# Side-chain substitutions in an antibody Fv against a cyclophilin-like domain

The site on this cyclophilin-like domain-containing protein from Actinomycetes posed a mixed chemical problem: a binder had to cover aromatic rings and prolines while satisfying nearby carboxylates and exposed backbone groups. All structures and binding effects were computed and would need testing by experiment.

Target: MRIQISIGGERLTATLSEGAAVRDLVAQLPVTVYMVDHGQFEKTGRLPSPLSREGQPDGADPDVGDVGYYAPGNDLVLYYGDQSYFPGIVILGRLDGDAAQRLARLDGPVRARVEARDD

Starting Fv: VH: QVQLQQSGAELVRPGTSVKVSCKASGYTSTSEIIQWIKQRPGQGLEWIGVILLDFDASDYNANFKGKATLTADKSSSIVYMQLSSLTSDDSAVYFCARGSPYPYSPLEYWGQGTTLTVSS VL: DVVMTQTPLSLPVSLGDQASISCSSSQSLLGSNGNNYLHWYLQKPGQSPKLLIYKASNRASGVPDRFSGSGSGTYFTLKISRVEAEDLGVYFCSQYYTYRFTFGGGTKLEIK

The predicted pose of the binder on its target:
Amino acid sequence: MRIQISIGGERLTATLSEGAAVRDLVAQLPVTVYMVDHGQFEKTGRLPSPLSREGQPDGADPDVGDVGYYAPGNDLVLYYGDQSYFPGIVILGRLDGDAAQRLARLDGPVRARVEARDD
Amino acid sequence: QVQLQQSGAELVRPGTSVKVSCKASGYTSTSEIIQWIKQRPGQGLEWIGVILLDFDASDYNANFKGKATLTADKSSSIVYMQLSSLTSDDSAVYFCARGSPYPYSPLEYWGQGTTLTVSS
Amino acid sequence: DVVMTQTPLSLPVSLGDQASISCSSSQSLLGSNGNNYLHWYLQKPGQSPKLLIYKASNRASGVPDRFSGSGSGTYFTLKISRVEAEDLGVYFCSQYYTYRFTFGGGTKLEIK
Repeated sequence: MRIQISIGGERLTATLSEGAAVRDLVAQLPVTVYMVDHGQFEKTGRLPSPLSREGQPDGADPDVGDVGYYAPGNDLVLYYGDQSYFPGIVILGRLDGDAAQRLARLDGPVRARVEARDD
Repeated sequence: QVQLQQSGAELVRPGTSVKVSCKASGYTSTSEIIQWIKQRPGQGLEWIGVILLDFDASDYNANFKGKATLTADKSSSIVYMQLSSLTSDDSAVYFCARGSPYPYSPLEYWGQGTTLTVSS
Repeated sequence: DVVMTQTPLSLPVSLGDQASISCSSSQSLLGSNGNNYLHWYLQKPGQSPKLLIYKASNRASGVPDRFSGSGSGTYFTLKISRVEAEDLGVYFCSQYYTYRFTFGGGTKLEIK
């Protein structure tokens, strides 16, 4: 399953895994998410509705380029820096190509439009 | 107003276990991140671990894996820390603390502390 | 883990003195957003720690303007322009730049 993320004049794509969390995300698309930076690791913004954590571990250790969900904040997370394990993180998929590097150069805060792609 | 109320002081024998509670109250969201911190007499602060109240999911400082176990009772908004195989090194004041539901946030609210004395 | 080093360990002062406390970190605490994830806490005798300064230079609510924080990256300073009796206690720096809190060893501010 692929999505497009239009953010700060960039058009990024990501490839999402399978599972209840991803199905819940796709069911909300298209969305516009107001994103801010946290540290030098991630852009994060609140989703309209929560995602299921069914079949997911208690947390995750995100890597550069991960597309994540932070359950306590109900946030979509785009990782452009390497981070350690934290409970409540769900990994949804990966940003394609050099998207993480392009994301890291965007000044925040910034709006992101997220939409499904069927290609 | 946010409050963290901890259980009272404990005097226990070496080799036993103890369970300390921290009750969150006020107008806070149920999506709480509760941190636990140890302070030995005359010493600094040491982070024990973190628990997400709503999700009963936790992580620990490597120094406390096997020593501390964090659990939550979401319905009562209480977090518990169990300390096992107690020794005199475990004698300390233990705090629960919180900030926003995000990492990176400072610890704005602190419980009053629970003094643990382990004596033979 | 990120190691936090405070100096001095003890800082005797007279009331009305200026005080300065240093904190260094084993890695940069400066995020890409320009924030330094370094915080200062004050623990008065017999009390829990209380947040004093967050993100290196921002005073927490109710903190007097005689407290100021500065620094970036790996080196930070807390200054008190005129020490008052209510300022006595132990000061801790901490980082929450990674998901794992670490604290400096503390600086005891006390009367000469």

Numbering is sequential along each chain. Binder residues are marked HC (heavy chain) or LC (light chain), and unmarked residues belong to the target. Each design was built from and compared with the reference, the best design so far, initially the starting Fv.

## 1. LC Y96->W and LC T98->L

This design was a far poorer predicted binder. The original CDR-L3 residues only grazed F86 and Q83, respectively, yet their replacement left no reliable model of the complex. The added bulk may have disturbed the loop.

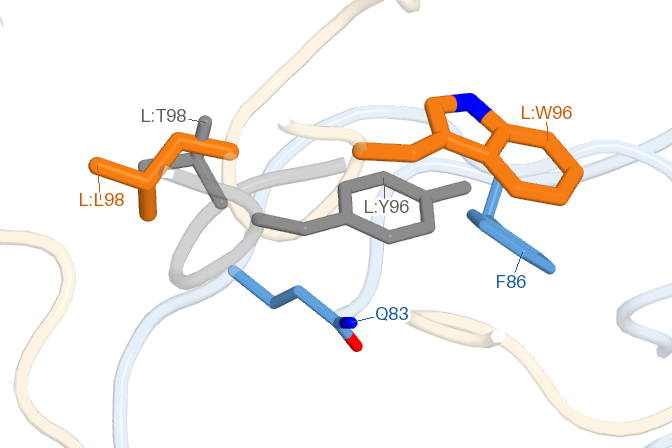
LC Y96->W and LC T98->L near Q83 and F86, with old side chains gray, new ones orange and target residues blue. Only one of the repeated predictions is pictured each time, with dashes for its possible hydrogen bonds; a bond that most other predictions lack is treated as absent in the text.

## 2. HC Y102->F and LC S32->E

These substitutions were expected to reduce affinity. In CDR-H3, HC Y102 had packed against Y70, G73 and D75 and hydrogen-bonded to D75; phenylalanine, lacking the hydroxyl, lay against H38 instead. In CDR-L1, glutamate lost the hydrogen bonds from LC S32 to Y80 and the G39 backbone. New contacts nearby apparently did not compensate.

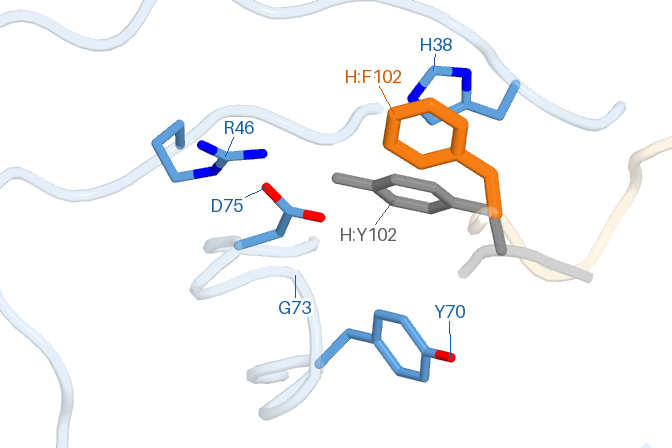
HC Y102->F with H38, Y70, G73 and D75.

## 3. HC F55->D, HC D59->Y and HC Y104->H

A much poorer predicted binder resulted, with no dependable pose. In CDR-H2, HC F55 had covered R53, A71 and P72, and HC D59 had met Y85. HC Y104 had packed against H38, F41 and E42 and hydrogen-bonded to E42 and Q83, a reach that histidine may not match.

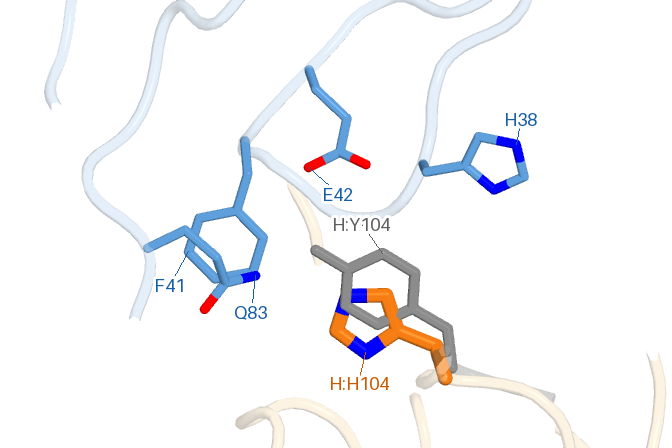
HC Y104->H, overlaid on the reference pose, with H38, F41, E42 and Q83.

## 4. HC Y102->K and HC Y104->S

Predicted affinity fell. Lysine formed a salt bridge with D75 and touched H38 but gave up Y70 and G73, while serine kept no stable target contact. The charge pair seemingly could not make up for the loss of both rings.

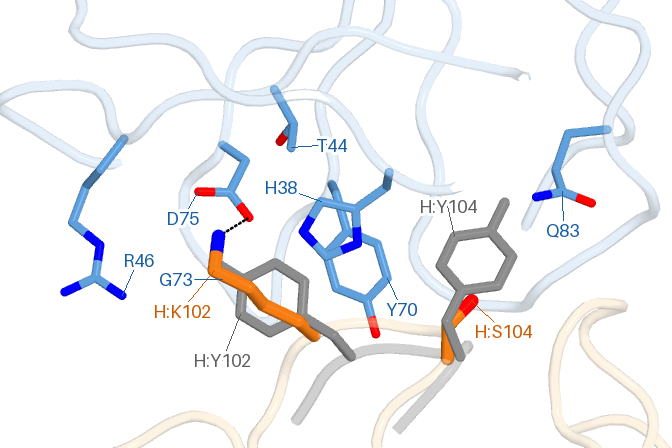
HC Y102->K and HC Y104->S with H38, Y70, D75 and Q83.

## 5. HC F55->Y, LC L30->I and LC G31->Y

The combination was a poorer predicted binder. HC Y55 kept its packing and added a hydrogen bond to the A71 backbone, LC I30 still brushed Q40, and LC Y31 packed along G39, Q40 and F41. However, LC S32 lost its bonds to G39 and Y80, perhaps because replacing the flexible glycine reshaped CDR-L1.

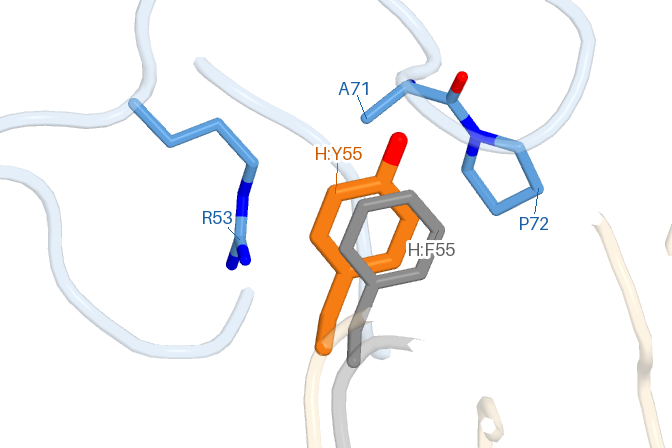
HC F55->Y with R53, A71 and P72.

## 6. HC L52->I and LC T98->D

Predicted binding was essentially unchanged, and neither substitution was retained. Isoleucine, similar to leucine in size and hydrophobicity, preserved the packing on P72 and P87. LC D98 gained a backbone hydrogen bond to S84 without evident net benefit.

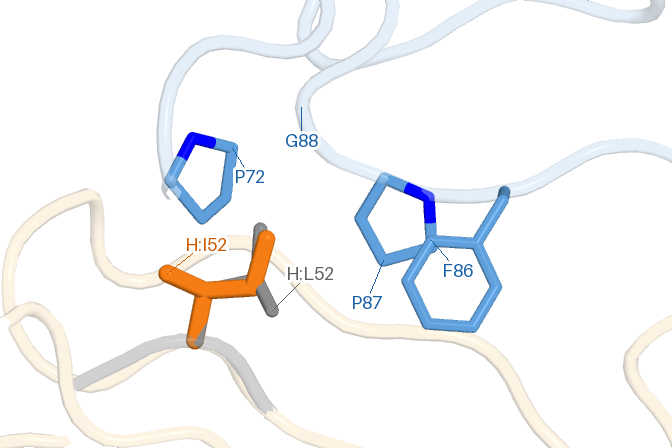
HC L52->I with P72 and P87.

## 7. HC V50->F, HC Y104->R and LC Y97->Q

These substitutions were expected to reduce affinity sharply, and no pose could be trusted. Phenylalanine may have crowded the space where HC V50 met F86 and P87. The other substitutions removed both tyrosines that had packed against F41.

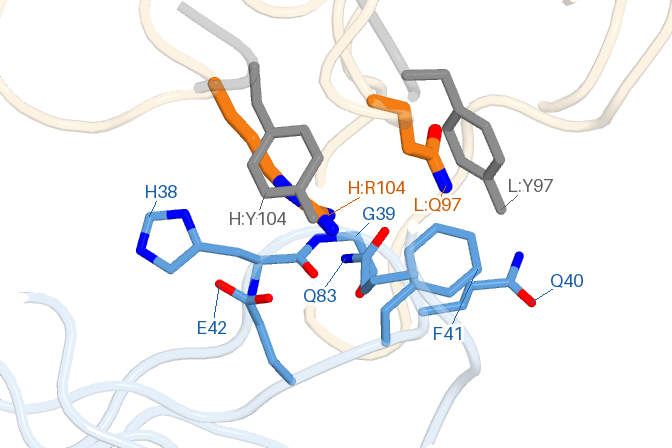
HC Y104->R and LC Y97->Q with H38, F41, E42 and Q83.

## 8. HC P101->F and HC Y102->P

This design was a poorer predicted binder. The backbone hydrogen bond between HC P101 and Y70 disappeared, and the phenylalanine found no lasting partner. HC P102 only skimmed Y70 and had no donor for D75, so this part of CDR-H3 largely disengaged.

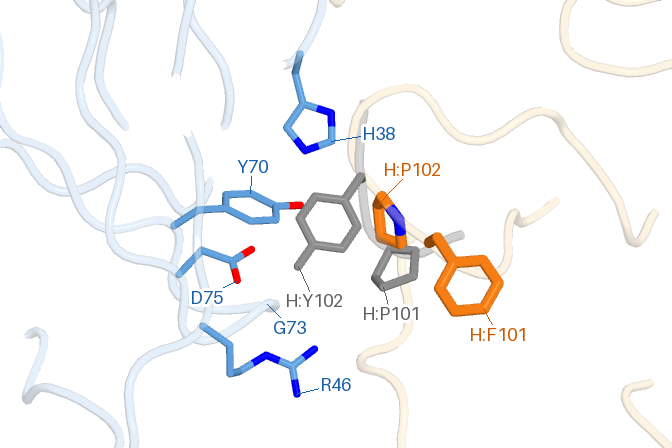
HC P101->F and HC Y102->P with Y70, G73 and D75.

## 9. HC I33->M and LC Y99->L

Expected affinity stayed about level, and the reference stood. In CDR-H1, methionine reached F86, whereas isoleucine had only grazed Y70. Leucine kept the tyrosine's contacts with Q83 and F86 but lost S84, Y85 and I89; HC V50 also left F86, and HC Y104 left E42. The new packing may have offset these losses.

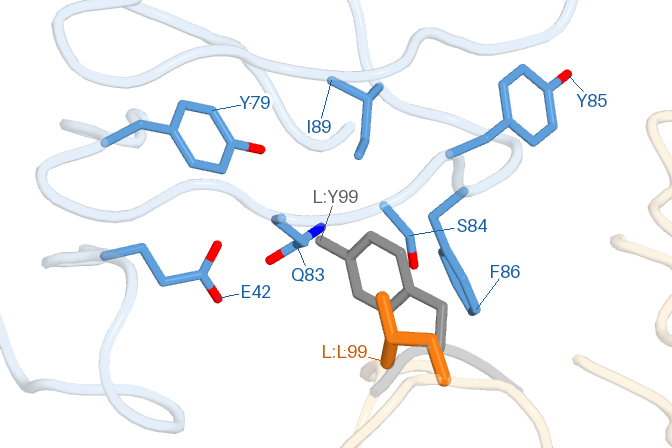
LC Y99->L with Q83, S84, Y85, F86 and I89.

## 10. HC P103->W and LC Y37->Q

Predicted binding became far poorer, with no credible pose. HC P103 had fitted against Y70 and F86, where tryptophan was probably too large. In CDR-L1, glutamine removed a tyrosine that had both covered G39 and hydrogen-bonded to its backbone.

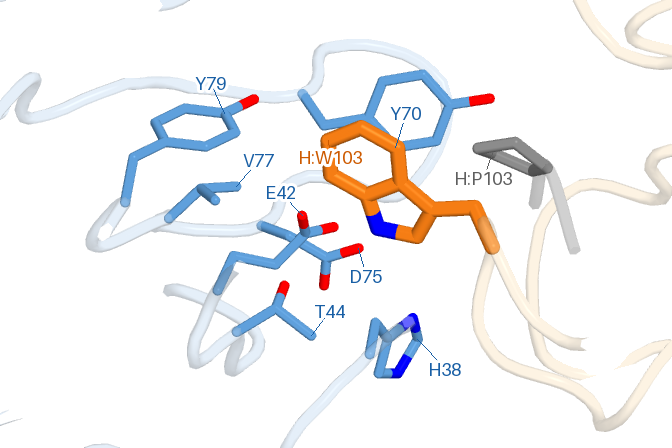
HC P103->W with H38, E42, Y70 and Y79.

## 11. HC S58->I and HC Y102->F

A large reduction in affinity was expected, and the complex could not be modelled reliably. As in design 2, phenylalanine removed the hydroxyl available to D75. HC S58 had scarcely touched P87, so the contacts did not explain the larger drop.

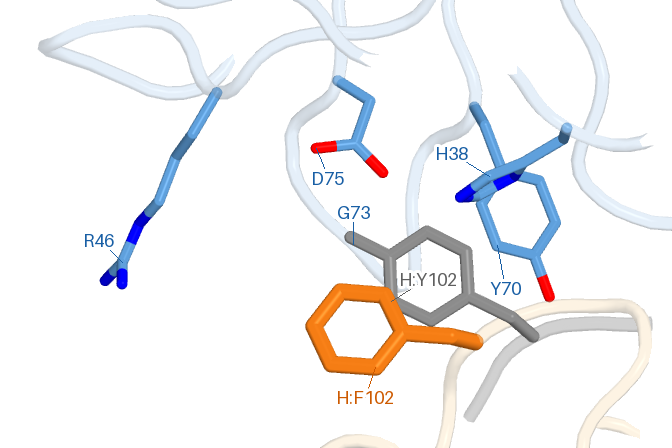
HC Y102->F with Y70, G73 and D75.

## 12. LC Y37->F and LC Y99->R

This pair gave a much poorer predicted binder without a settled pose. Phenylalanine lacked the hydroxyl to bond with the G39 backbone. Arginine brought charge to a position beside F86 and I89, where a nonpolar leucine had been tolerated in design 9.

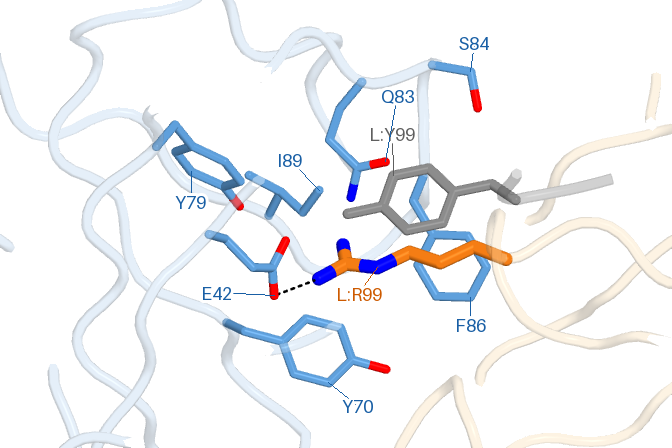
LC Y99->R with Q83, S84, F86 and I89.

## 13. HC F55->L and LC S32->N

This design was a better predicted binder and became the reference. LC N32 kept the hydrogen bond to Y80, bonded backbone to backbone with G39 and added packing on Q40. HC L55 retained R53 but lost A71 and P72. The compact, neutral amide may have suited this spot, although the substitutions were not tested separately.

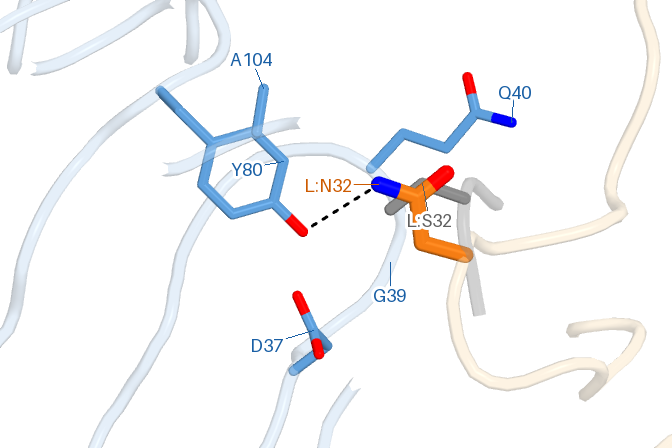
LC S32->N with G39, Q40 and Y80.

## 14. LC N35->E and LC Y97->M

These substitutions were expected to enhance affinity and were carried forward. LC position 35 made no stable target contact with either residue. Methionine kept the packing on G39 and F41, added Q40 and made a backbone hydrogen bond to Q83, possibly helped by its flexibility. LC S28 gained a backbone bond to Q40, and LC N32 shifted from Q40 to D37 and Y80, while HC Y102 lost contact with D75.

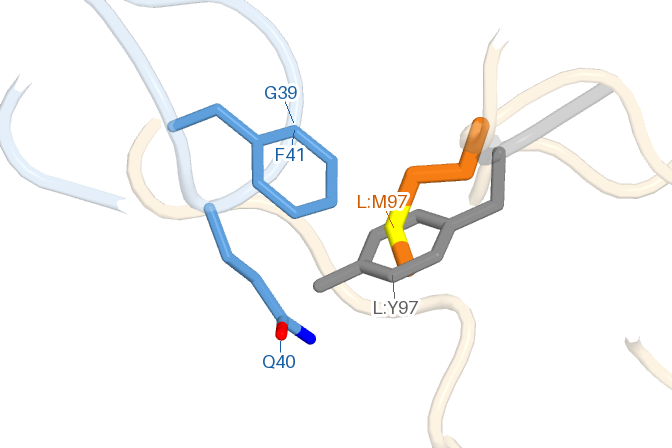
LC Y97->M with G39, Q40 and F41.

## 15. HC L52->N, HC Y102->L and LC G31->H

The result was a far poorer predicted binder with no reliable pose. Asparagine placed a polar group where HC L52 had packed on F86 and P87, and leucine replaced the ring against Y70. Histidine, near G39 and Q40, may have strained CDR-L1, as suspected for tyrosine in design 5.

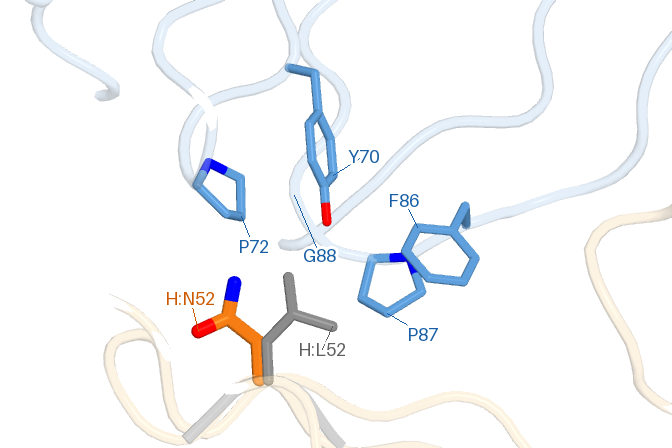
HC L52->N, overlaid on the reference pose, with P72, F86 and P87.

## 16. HC I33->V, HC P101->N and HC E108->Y

Expected affinity rose, and this design became the reference. HC N101 preserved the backbone bond to Y70 and, having donors that proline lacks, added a hydrogen bond to the P72 backbone. HC Y102 regained its packing and bond with D75. Valine loosened the contact with F86, and HC position 108 still made no stable target contact. Better anchoring of CDR-H3 was a plausible explanation, though no substitution was isolated.

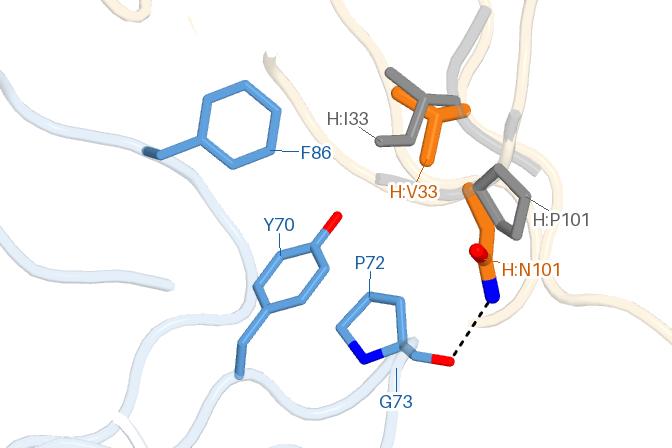
HC I33->V and HC P101->N with Y70, P72 and F86.

## What the predictions favored

Design 16, combining the substitutions from designs 13, 14 and 16, was the best overall and a far better predicted binder than the starting Fv, with a confidently modelled interface.

Final Fv: VH: QVQLQQSGAELVRPGTSVKVSCKASGYTSTSEVIQWIKQRPGQGLEWIGVILLDLDASDYNANFKGKATLTADKSSSIVYMQLSSLTSDDSAVYFCARGSNYPYSPLYYWGQGTTLTVSS VL: DVVMTQTPLSLPVSLGDQASISCSSSQSLLGNNGENYLHWYLQKPGQSPKLLIYKASNRASGVPDRFSGSGSGTYFTLKISRVEAEDLGVYFCSQYMTYRFTFGGGTKLEIK

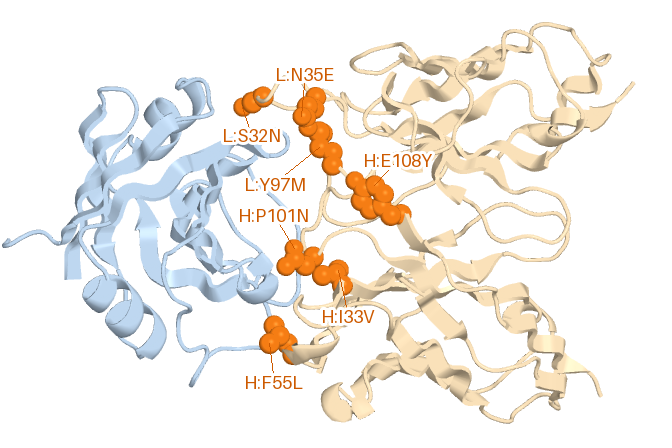
The final complex, with the target pale blue, the binder pale orange and substituted side chains as orange spheres.

Because substitutions always came in groups, preferences at single positions remained inferences. The predictions favored modestly sized nonpolar residues against P72, F86 and P87, supplied by HC V50, HC L52, HC L55 and HC P103. They favored tyrosine where a ring could pack while a hydroxyl bonded: HC Y102 at Y70 and D75, HC Y104 at H38 and E42, and LC Y37 at G39. LC Y99 covered F86 and I89 and bonded to E42 and Y79, although leucine was tolerated there. Asparagines at HC 101 and LC 32 suited the P72 backbone and the G39/Y80 edge, respectively, and flexible LC M97 suited F41.

Poorer predicted binding accompanied large rings at HC 50 or HC 103, a polar residue at HC 52, charge at LC 32 or LC 99, and any replacement tried for LC G31, LC Y37, HC Y102 or HC Y104.